# Fitting an antibody to a charged face of a helix-turn-helix regulator

This site on a helix-turn-helix transcriptional regulator from Alteromonas mixes acidic, basic and aromatic side chains across helices and loops. Covering a charged group takes away the water around it, so a binder has to offer a polar partner in exchange while still fitting closely against the nonpolar surface next door.

The target sequence: MICLPPSFDGKQLRALRREAGLTQQQIAEKLCISRETVVAIENNKPSAIEGLKLKTIQMWCCACRPSVRYRTLDSFTHYLLNLVSKKEYE

The starting antibody Fv: VH: QVQLVQSGAEVKKPGASVKVSCKASGYTFTNAFMNWVRQATGQGLEWMGWMTSKSGYTGYAQKFQGRVTMTRNTSISTAYMELSSLRSEDTAVYYCARDRFYKDDDYMNAEDVWGQGTTVTVSS VL: QSVLTQPPSVSAAPGQKVTISCSGSSSNRGNFSFYWYQQLPGTAPKLLIYSGDIRPSGIPDRFSGSKSGTSATLGITGLQTGDEADYYCGTFDLFLDEGWVFGGGTKLTVL

Predicted starting complex, target first:
């Protein structure tokens, strides 16, 4: 299981949701998590980021995919791949 | 045969405004995004902003914030870019370029379609 | 705004191989997805490569892309006189204006 580093930035997920035109409540419903959890992730609360699972990120991307630009999702995917492979700009 | 056909060349004086149109055909206009990019003679490409064709939501490059307005008329599948307070350095070719929703279709999701360009000349 | 640096020009003979580099900033906010555009004289740009190394349908396989961190490379083999054009790399900035970022361009001359 790949663990997300504590440097993951939940604002990346907020950007996806905002571009998709989804409220925090709407994406929470699609992901079957609480709105409080969505808010905590997007505001980088340490416990929320530490507990953030890759499956939750996948579901977040799937919820936003129909309503975002290809470039937006492609950019996020490359950010995530680089982060989990521990290639931070080097 | 996806096409973006732009309005004709414009000559403007400093301080005036210009409104360039971009008429789309061959796809569902509201299923895409429109970008505007300009290029001064012998210079590189400069992104100006984007608009969601369905809702009209916009994002402008910081350099153009306050001078650019992007709109559309969905009933005629046409996007517009208006640039105000023109200066000589705004002399350029202005392009519209379609950006797409992510879709499961492989090649259509990545394809950029560009208009032919509209030359705007700002001179006294 | 991110800066993408390209050599101003490159040249090679017909039939040869040429590469064009694109270097991004080392910022940890940089985009790692790179795009390449060809602009033939007097025409609009045309997408050659997206997502670092993927060719859209209709682009010949003699055009290739690669990426490494904040850098990208466009390769052109079997060079033809019709390849003489300006080439732009690009990336996408999710954090700022959610907009396209272009390199300064590289003029390819086929000698």
């Amino acid at each position: 299981m790949i663990c997300l580093p504590p440097s993951f930035d939940g604002k990346q997920l907020r950007a996806l949701r905002r571009e998709a035109g989804l409220t925090q409540q709407q994406i929470a419903e699609k992901l079957c998590i609480s709105r409080e959890t969505v808010v905590a992730i997007e505001n980088n609360k340490p416990s929320a980021i530490e507990g953030l699972k890759l499956k939750t990120i996948q579901m977040w991307c799937c919820a936003c995919r129909p309503s975002v630009r290809y470039r937006t999702l492609d950019s996020f995917t490359h950010y995530l791949l680089n982060l989990v492979s521990k290639k931070e700009y080097e | 045969q996806v096409q973006l056909v732009q309005s004709g060349a414009e000559v403007k004086k400093p301080g005036a405004s210009v409104k360039v149109s971009c008429k789309a055909s061959g796809y569902t206009f509201t299923n895409a995004f429109m970008n505007w990019v300009r290029q001064a003679t012998g210079q590189g490409l400069e992104w100006m902003g984007w608009m969601t064709s369905k809702s009209g939501y916009t994002g402008y490059a910081q350099k153009f914030q306050g001078r650019v307005t992007m709109t559309r008329n969905t009933s005629i599948s046409t996007a517009y870019m208006e640039l105000s307070s023109l200066r000589s350095e705004d002399t350029a070719v202005y392009y519209c370029a379609r950006d797409r929703f992510y879709k499961d279709d492989d090649y259509m999701n990545a394809e950029d379609v560009w208009g032919q360009g509209t030359t705007v000349t700002v001179s006294s | 705004q991110s800066v993408l640096t390209q050599p101003p020009s490159v040249s090679a003979a017909p039939g040869q191989k040429v590469t064009i580099s694109c270097s991004g900033s080392s910022s940890n906010r940089g985009n790692f997805s790179f795009y390449w555009y060809q602009q033939l004289p007097g025409t609009a740009p045309k997408l050659l490569i997206y997502s670092g190394d993927i060719r859209p349908s209709g682009i010949p396989d003699r055009f290739s892309g690669s990426k490494s961190g904040t850098s990208a490379t466009l390769g052109i083999t079997g060079l033809q006189t019709g390849d003489e054009a300006d080439y732009y790399c690009g990336t996408f900035d999710l954090f700022l204006d959610e907009g396209w970022v272009f390199g300064g361009g590289t003029k390819l001359t086929v000698l």

Structures and outcomes alike come from computation, not from experiment. Antibody residues are labelled heavy or light and numbered sequentially along each chain. Each candidate is built on the current lead, the best design so far, and compared with it.

## 1. Light S33D

Q: Light Ser33 hydrogen bonds to target Asp74 and rests against target His78. How does S33D compare with the starting design in predicted affinity?

A: It falls far short and is dropped. No reliable bound arrangement emerges, but a likely cause is the new negative charge facing target Asp74.

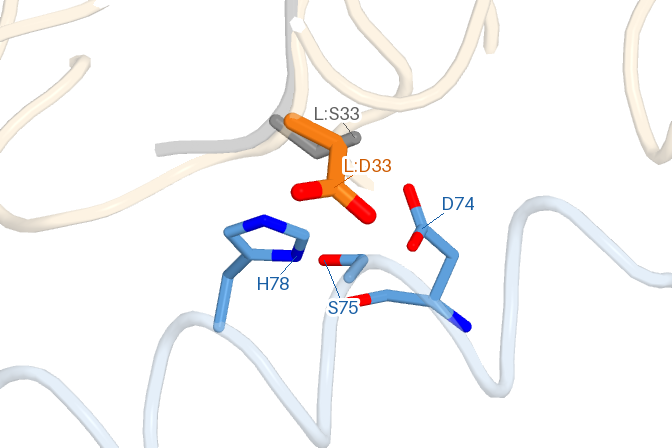
Light S33D laid onto the earlier pose near target Asp74, Ser75 and His78, with the old side chain gray, the new one orange and target residues blue. These views use one predicted model apiece and draw its polar contacts as dashes; the text follows the consensus of the predictions, so the two can differ.

## 2. Light R29V

Q: Light Arg29, in CDR-L1, has no consistent contact with the target. Where does R29V land relative to the current lead?

A: Below it in predicted binding, so arginine stays. The variant cannot be placed with confidence, and the contacts do not explain the loss.

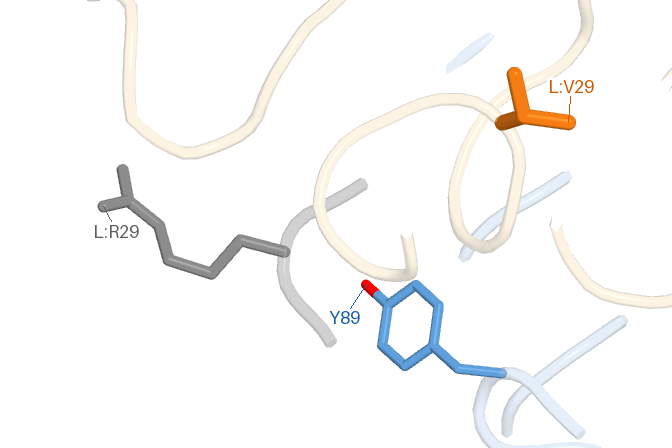
Light R29V laid onto the earlier pose, with target Tyr89.

## 3. Light N28Y/F32Q

Q: Light Asn28 has no regular target partner, while light Phe32 lies against target His78 and Asn82. Does N28Y/F32Q sacrifice binding strength?

A: Yes, predicted strength drops, and the pair is set aside. The bound geometry is uncertain. Trading an aromatic ring for a flexible amide may cost packing, but either substitution could be responsible.

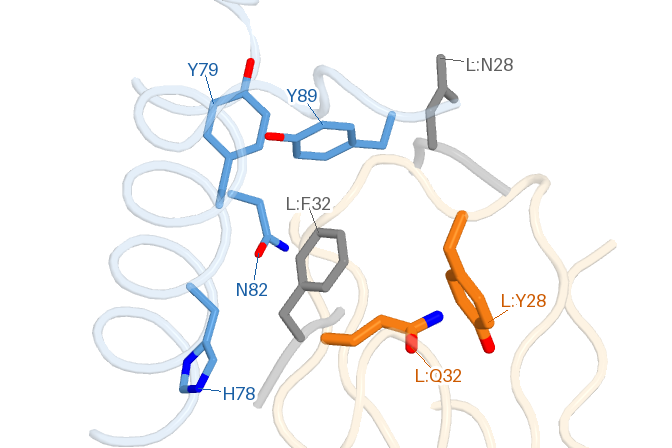
Light N28Y/F32Q with target His78, Tyr79, Asn82 and Tyr89.

## 4. Heavy D106N/light R29G

Q: Neither heavy Asp106, in CDR-H3, nor light Arg29 steadily touches the target. How does heavy D106N/light R29G compare with the current lead?

A: Its predicted affinity falls short, and neither change is kept. There is no dependable complex to explain why. As with valine, a smaller residue at light 29 accompanies a loss, although the heavy substitution may contribute.

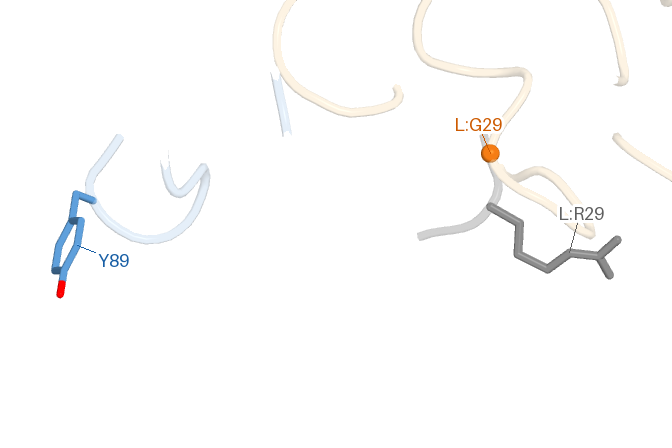
Light R29G with target Tyr89.

## 5. Heavy F101Y/light S33D

Q: Heavy Phe101, in CDR-H3, touches target Ser67, and light Ser33 meets target Asp74 and His78. Where does heavy F101Y/light S33D land?

A: Far below the current lead in predicted binding, with no trustworthy pose, and it is discarded. Light S33D alone brings a large loss, so this says little about the tyrosine.

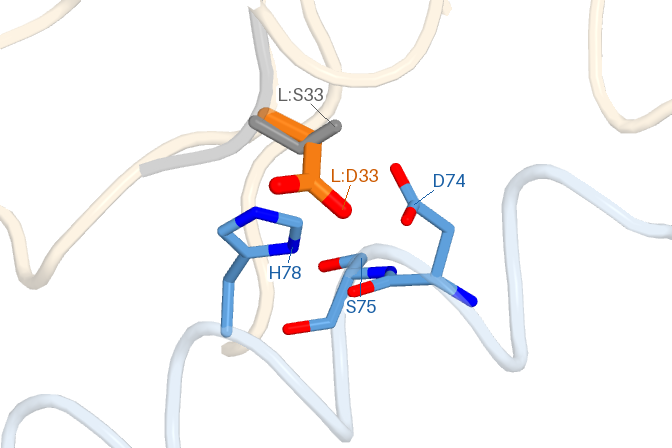
Light S33D laid onto the earlier pose, with target Asp74, Ser75 and His78.

## 6. Light Y35N

Q: Light Tyr35, in CDR-L1, leans on target Arg71 and hydrogen bonds to target Asp74. Does Y35N sacrifice binding strength?

A: Yes, the predicted loss is large, and tyrosine stays. The model settles on no clear complex. Asparagine can form hydrogen bonds, but it is probably too short to reach the aspartate and has no ring to lay against the arginine.

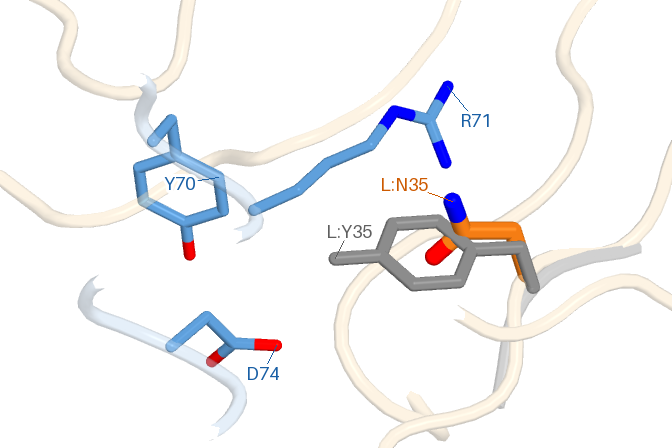
Light Y35N laid onto the earlier pose, with target Tyr70, Arg71 and Asp74.

## 7. Light S33K

Q: Light S33K puts a positive charge in place of the serine beside target Asp74 and His78. How does its predicted affinity compare with the current lead's?

A: It falls far short and is dropped, its placement unresolved. Since both charges fare badly here, the position probably needs serine's small size and short hydrogen bonding reach.

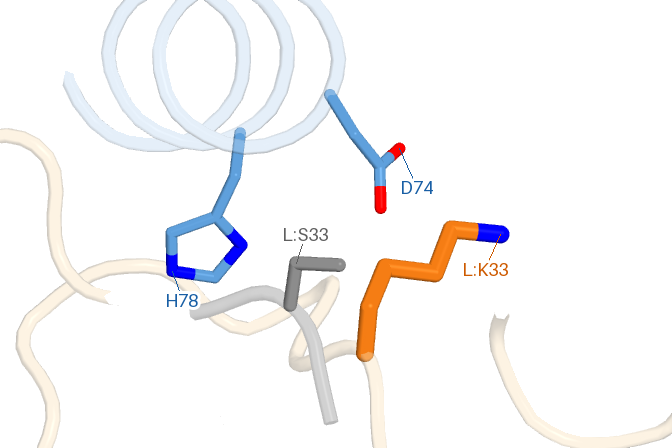
Light S33K with target Asp74 and His78.

## 8. Heavy F101Y/light G52I

Q: Heavy Phe101 sits against target Ser67, while light Gly52, in CDR-L2, makes no lasting contact. Where does heavy F101Y/light G52I land?

A: Above the current lead in predicted binding, and both substitutions carry forward. Heavy Tyr101 touches target Pro66 as well as Ser67, light Ile52 reaches target His78, and light Ser33 now also nestles against target Asp74. Broader packing plausibly explains the gain, though neither substitution is tested alone.

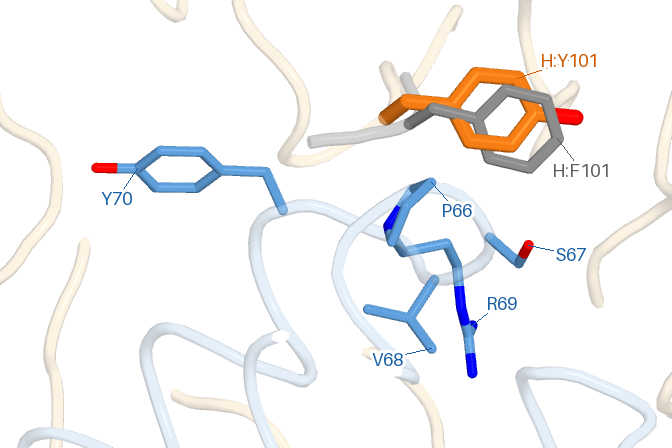
Heavy F101Y with target Pro66, Ser67, Val68, Arg69 and Tyr70.

## 9. Light Y35W

Q: Light Tyr35 engages both target Arg71 and Asp74. Does Y35W, with its larger ring system, sacrifice binding strength?

A: Yes, predicted strength declines, so the current lead stands. Tryptophan still lies against target Arg71 but loses the hydrogen bond to Asp74. Alongside the larger loss with asparagine, this suggests that tyrosine's ring and hydroxyl both matter.

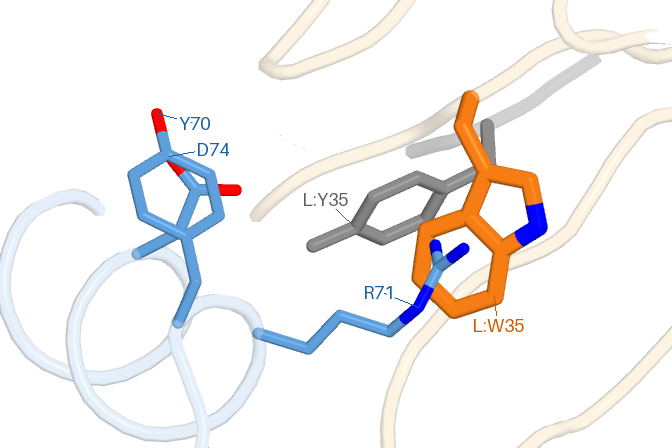
Light Y35W with target Tyr70, Arg71 and Asp74.

## 10. Light Y50H/S51F

Q: Light Tyr50, in the framework, contacts target Tyr70, and light Ser51, in CDR-L2, hydrogen bonds to target Asp74. How does Y50H/S51F compare with the current lead?

A: It falls far short in predicted affinity and is discarded, with no convincing complex to inspect. Phenylalanine may crowd the aspartate while depriving it of a hydroxyl, and histidine may pack less well, but their effects cannot be separated.

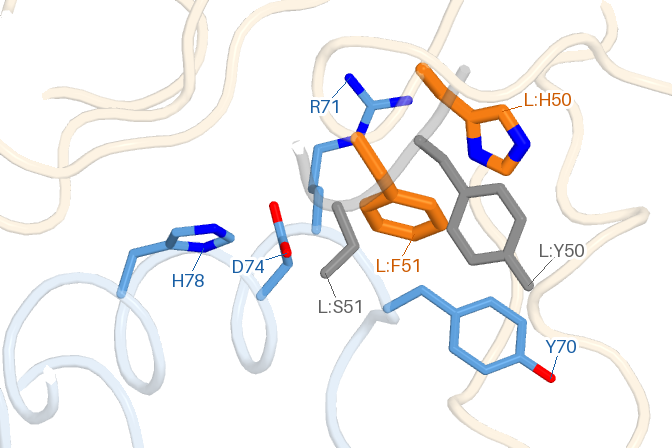
Light Y50H/S51F with target Tyr70, Arg71, Asp74 and His78.

## 11. Light F92M/L94I

Q: In CDR-L3, light Phe92 touches target Arg69, Arg71, Thr72 and Ser75, and light Leu94 touches target Gln12 and Ala15. Where does F92M/L94I land?

A: Above the current lead in predicted binding, so the pair is kept. Methionine retains those partners except target Arg69, and isoleucine retains leucine's.

Elsewhere, light Asp97 gains a salt bridge to target Arg18. Target Arg71 gains packing from heavy Asp99 but loses its salt bridge to heavy Asp112 and its hydrogen bond to light Tyr37. The reshaped nonpolar side chains may let the loop settle more favorably, with credit going to the pair.

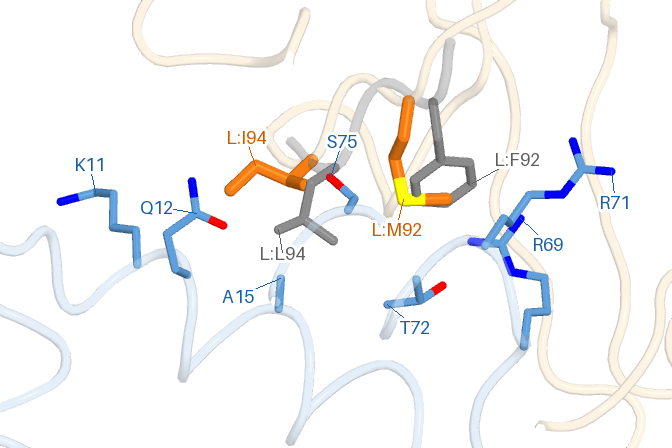
Light F92M/L94I with target Gln12, Ala15, Arg69, Arg71, Thr72 and Ser75.

## 12. Heavy T52N

Q: Heavy Thr52, in CDR-H2, has no persistent target contact. Does T52N sacrifice binding strength?

A: No, predicted strength improves, and this becomes the current lead. Asparagine only grazes target Ser67. However, heavy Phe33 gains contact with target Glu19 and Ser67, and heavy Tyr57 with target Gly21, while light Glu98 loses a backbone hydrogen bond to target Arg69. The benefit may be indirect, through the seating of nearby rings.

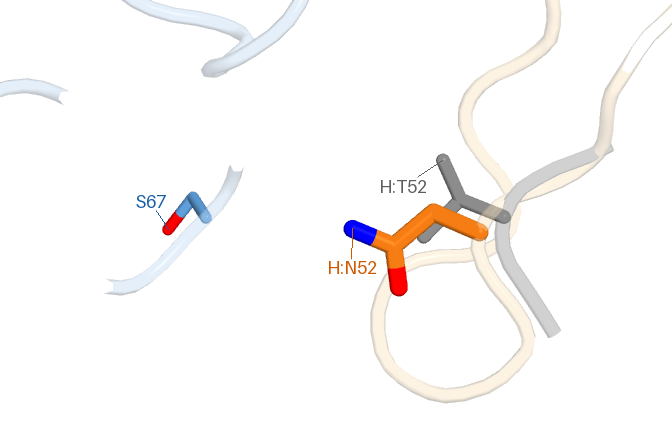
Heavy T52N with target Ser67.

## 13. Heavy D99W

Q: Heavy Asp99, in CDR-H3, now lies against target Arg69 and Arg71 and forms salt bridges with them. How does D99W compare with the current lead?

A: Its predicted affinity falls far short, and aspartate stays. The antibody adopts a different pose, with the tryptophan against target Leu81. A bulky neutral ring probably can neither fit beside the arginines nor offset their charge.

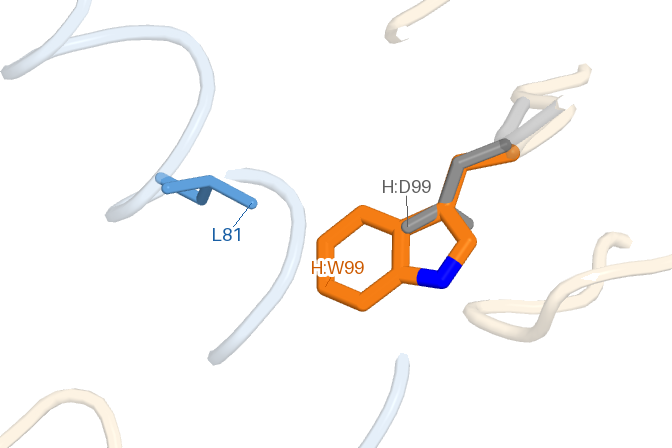
Heavy D99W with target Leu81, the old binder laid onto the new pose.

## 14. Light M92L/D97P

Q: Light Met92 contacts target Arg71, Thr72 and Ser75, and light Asp97 forms a salt bridge with target Arg18. Where does M92L/D97P land?

A: On par with the current lead in predicted binding, and it is not adopted. Leucine keeps target Thr72 and Ser75 but loses Arg71, proline has no steady partner, and light Phe32 lets go of target Asn82. The contacts do not explain the tie, although the aspartate's salt bridge may simply add little.

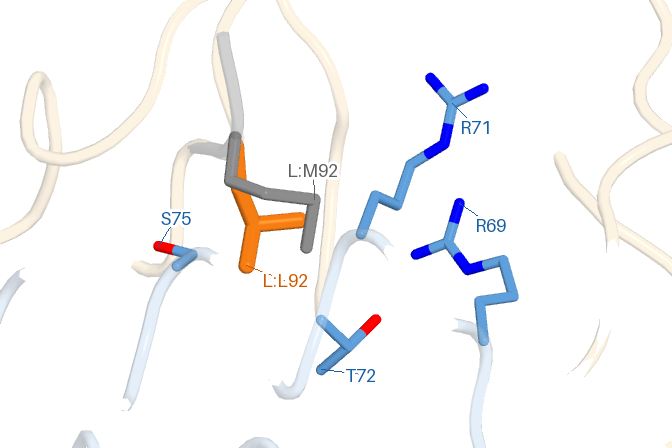
Light M92L with target Arg69, Arg71, Thr72 and Ser75.

## 15. Heavy Y57W

Q: Heavy Tyr57, in CDR-H2, rests on target Gly21. Does Y57W sacrifice binding strength?

A: No, predicted strength improves, and the substitution carries forward. Tryptophan keeps that contact and hydrogen bonds to the backbone of target Arg18, while light Glu98 regains its backbone hydrogen bond to target Arg69. Glycine leaves the nearby backbone accessible, which likely suits a broad ring carrying its own NH donor.

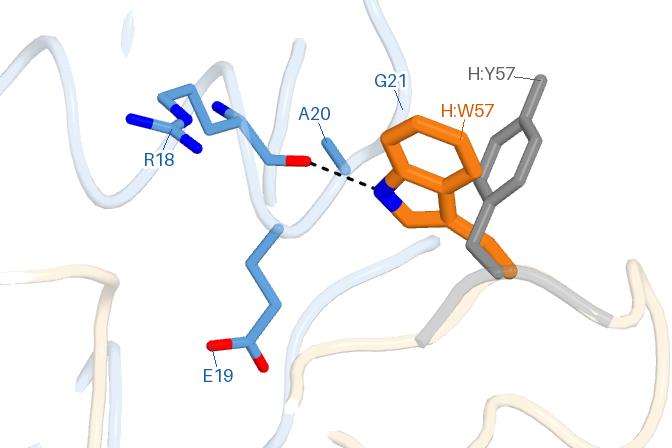
Heavy Y57W with target Arg18, Glu19, Ala20 and Gly21.

## 16. Heavy Y102I

Q: Heavy Tyr102, in CDR-H3, touches target Arg65, Tyr70 and Leu73, and its backbone hydrogen bonds to that of target Val68. How does Y102I compare with the current lead?

A: It matches closely in predicted affinity, so tyrosine stays. Isoleucine keeps the packing partners and adds target Arg69, but loses the backbone bond. Nonpolar bulk seems sufficient here, even without a ring.

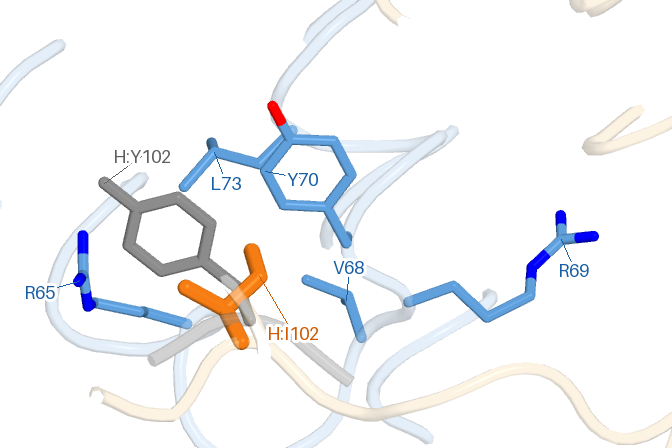
Heavy Y102I with target Arg65, Val68, Arg69, Tyr70 and Leu73.

## 17. Heavy Y102F

Q: Heavy Y102F removes only the hydroxyl from the same ring beside target Arg65, Tyr70 and Leu73. Where does it land?

A: On par in predicted binding, leaving the current lead unchanged. Phenylalanine preserves the packing and the backbone bond to target Val68, suggesting that the hydroxyl contributes little.

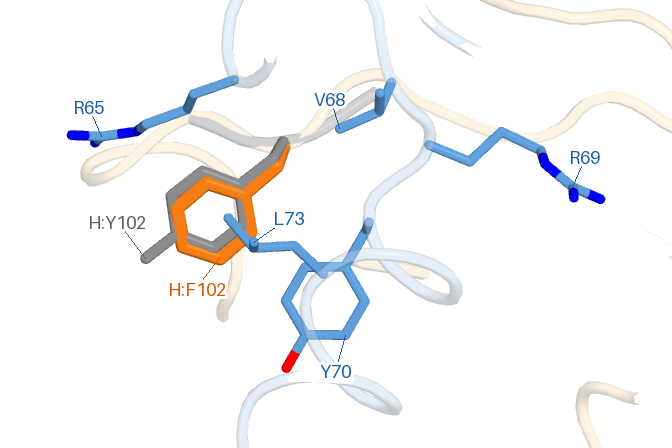
Heavy Y102F with target Arg65, Val68, Arg69, Tyr70 and Leu73.

## 18. Light R29Y

Q: In the current lead, light Arg29 touches target Asp9 and Lys11, forming a salt bridge with the aspartate. Does R29Y sacrifice binding strength?

A: No, predicted strength is about the same, and arginine is retained. Tyrosine keeps target Lys11 but loses Asp9, and light Glu98 loses its backbone bond to target Arg69. Size may matter more than charge here, though valine and glycine were tested in an earlier design.

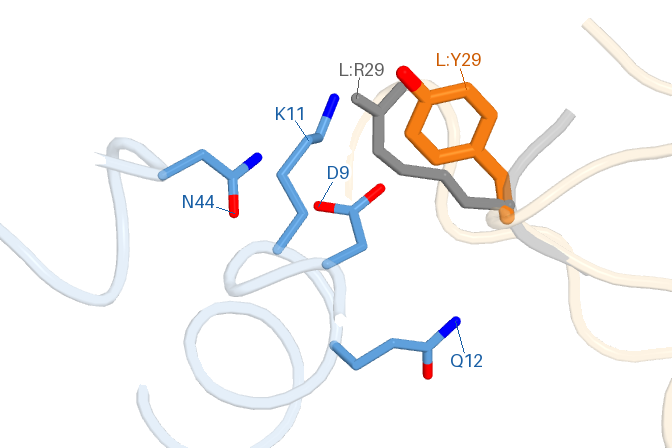
Light R29Y with target Asp9, Lys11, Gln12 and Asn44.

## The resulting design

Candidate 15 is the best overall, with a confidently modelled interface and far better predicted binding than the start. It carries heavy T52N/Y57W/F101Y and light G52I/F92M/L94I.

Its sequence: VH: QVQLVQSGAEVKKPGASVKVSCKASGYTFTNAFMNWVRQATGQGLEWMGWMNSKSGWTGYAQKFQGRVTMTRNTSISTAYMELSSLRSEDTAVYYCARDRYYKDDDYMNAEDVWGQGTTVTVSS VL: QSVLTQPPSVSAAPGQKVTISCSGSSSNRGNFSFYWYQQLPGTAPKLLIYSIDIRPSGIPDRFSGSKSGTSATLGITGLQTGDEADYYCGTMDIFLDEGWVFGGGTKLTVL

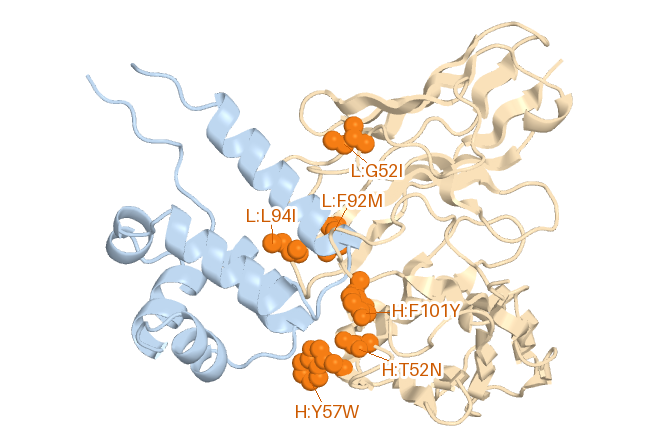
The whole final complex, with the target pale blue, the binder pale orange and side chains that differ from the start as orange spheres.

## What this target wants from a binder

The predictions favor closely fitted partners for the central charges. Target Asp74 takes hydroxyls from light Ser33, Tyr35 and Ser51. Target Arg69 and Arg71 pair with a compact acid, heavy Asp99, among the rings of heavy Phe33 and Trp50 and light Tyr35 and Trp100.

Around that center, they favor tryptophan at heavy 57, which packs and donates a hydrogen bond, and asparagine at heavy 52. Heavy Tyr101 with light Ile52, and light Met92 with light Ile94, are supported as pairs. Heavy 102 accepts aromatic or branched nonpolar bulk, and light 29 appears to prefer a large side chain.

The predictions argue against either charge at light 33, replacing the tyrosine at light 35, or trading the acid at heavy 99 for a bulky ring. Paired substitutions also advise caution about removing the ring at light 32 or disturbing light Tyr50 and Ser51. Overall, they favor preserving the polar center and refining the packing around it.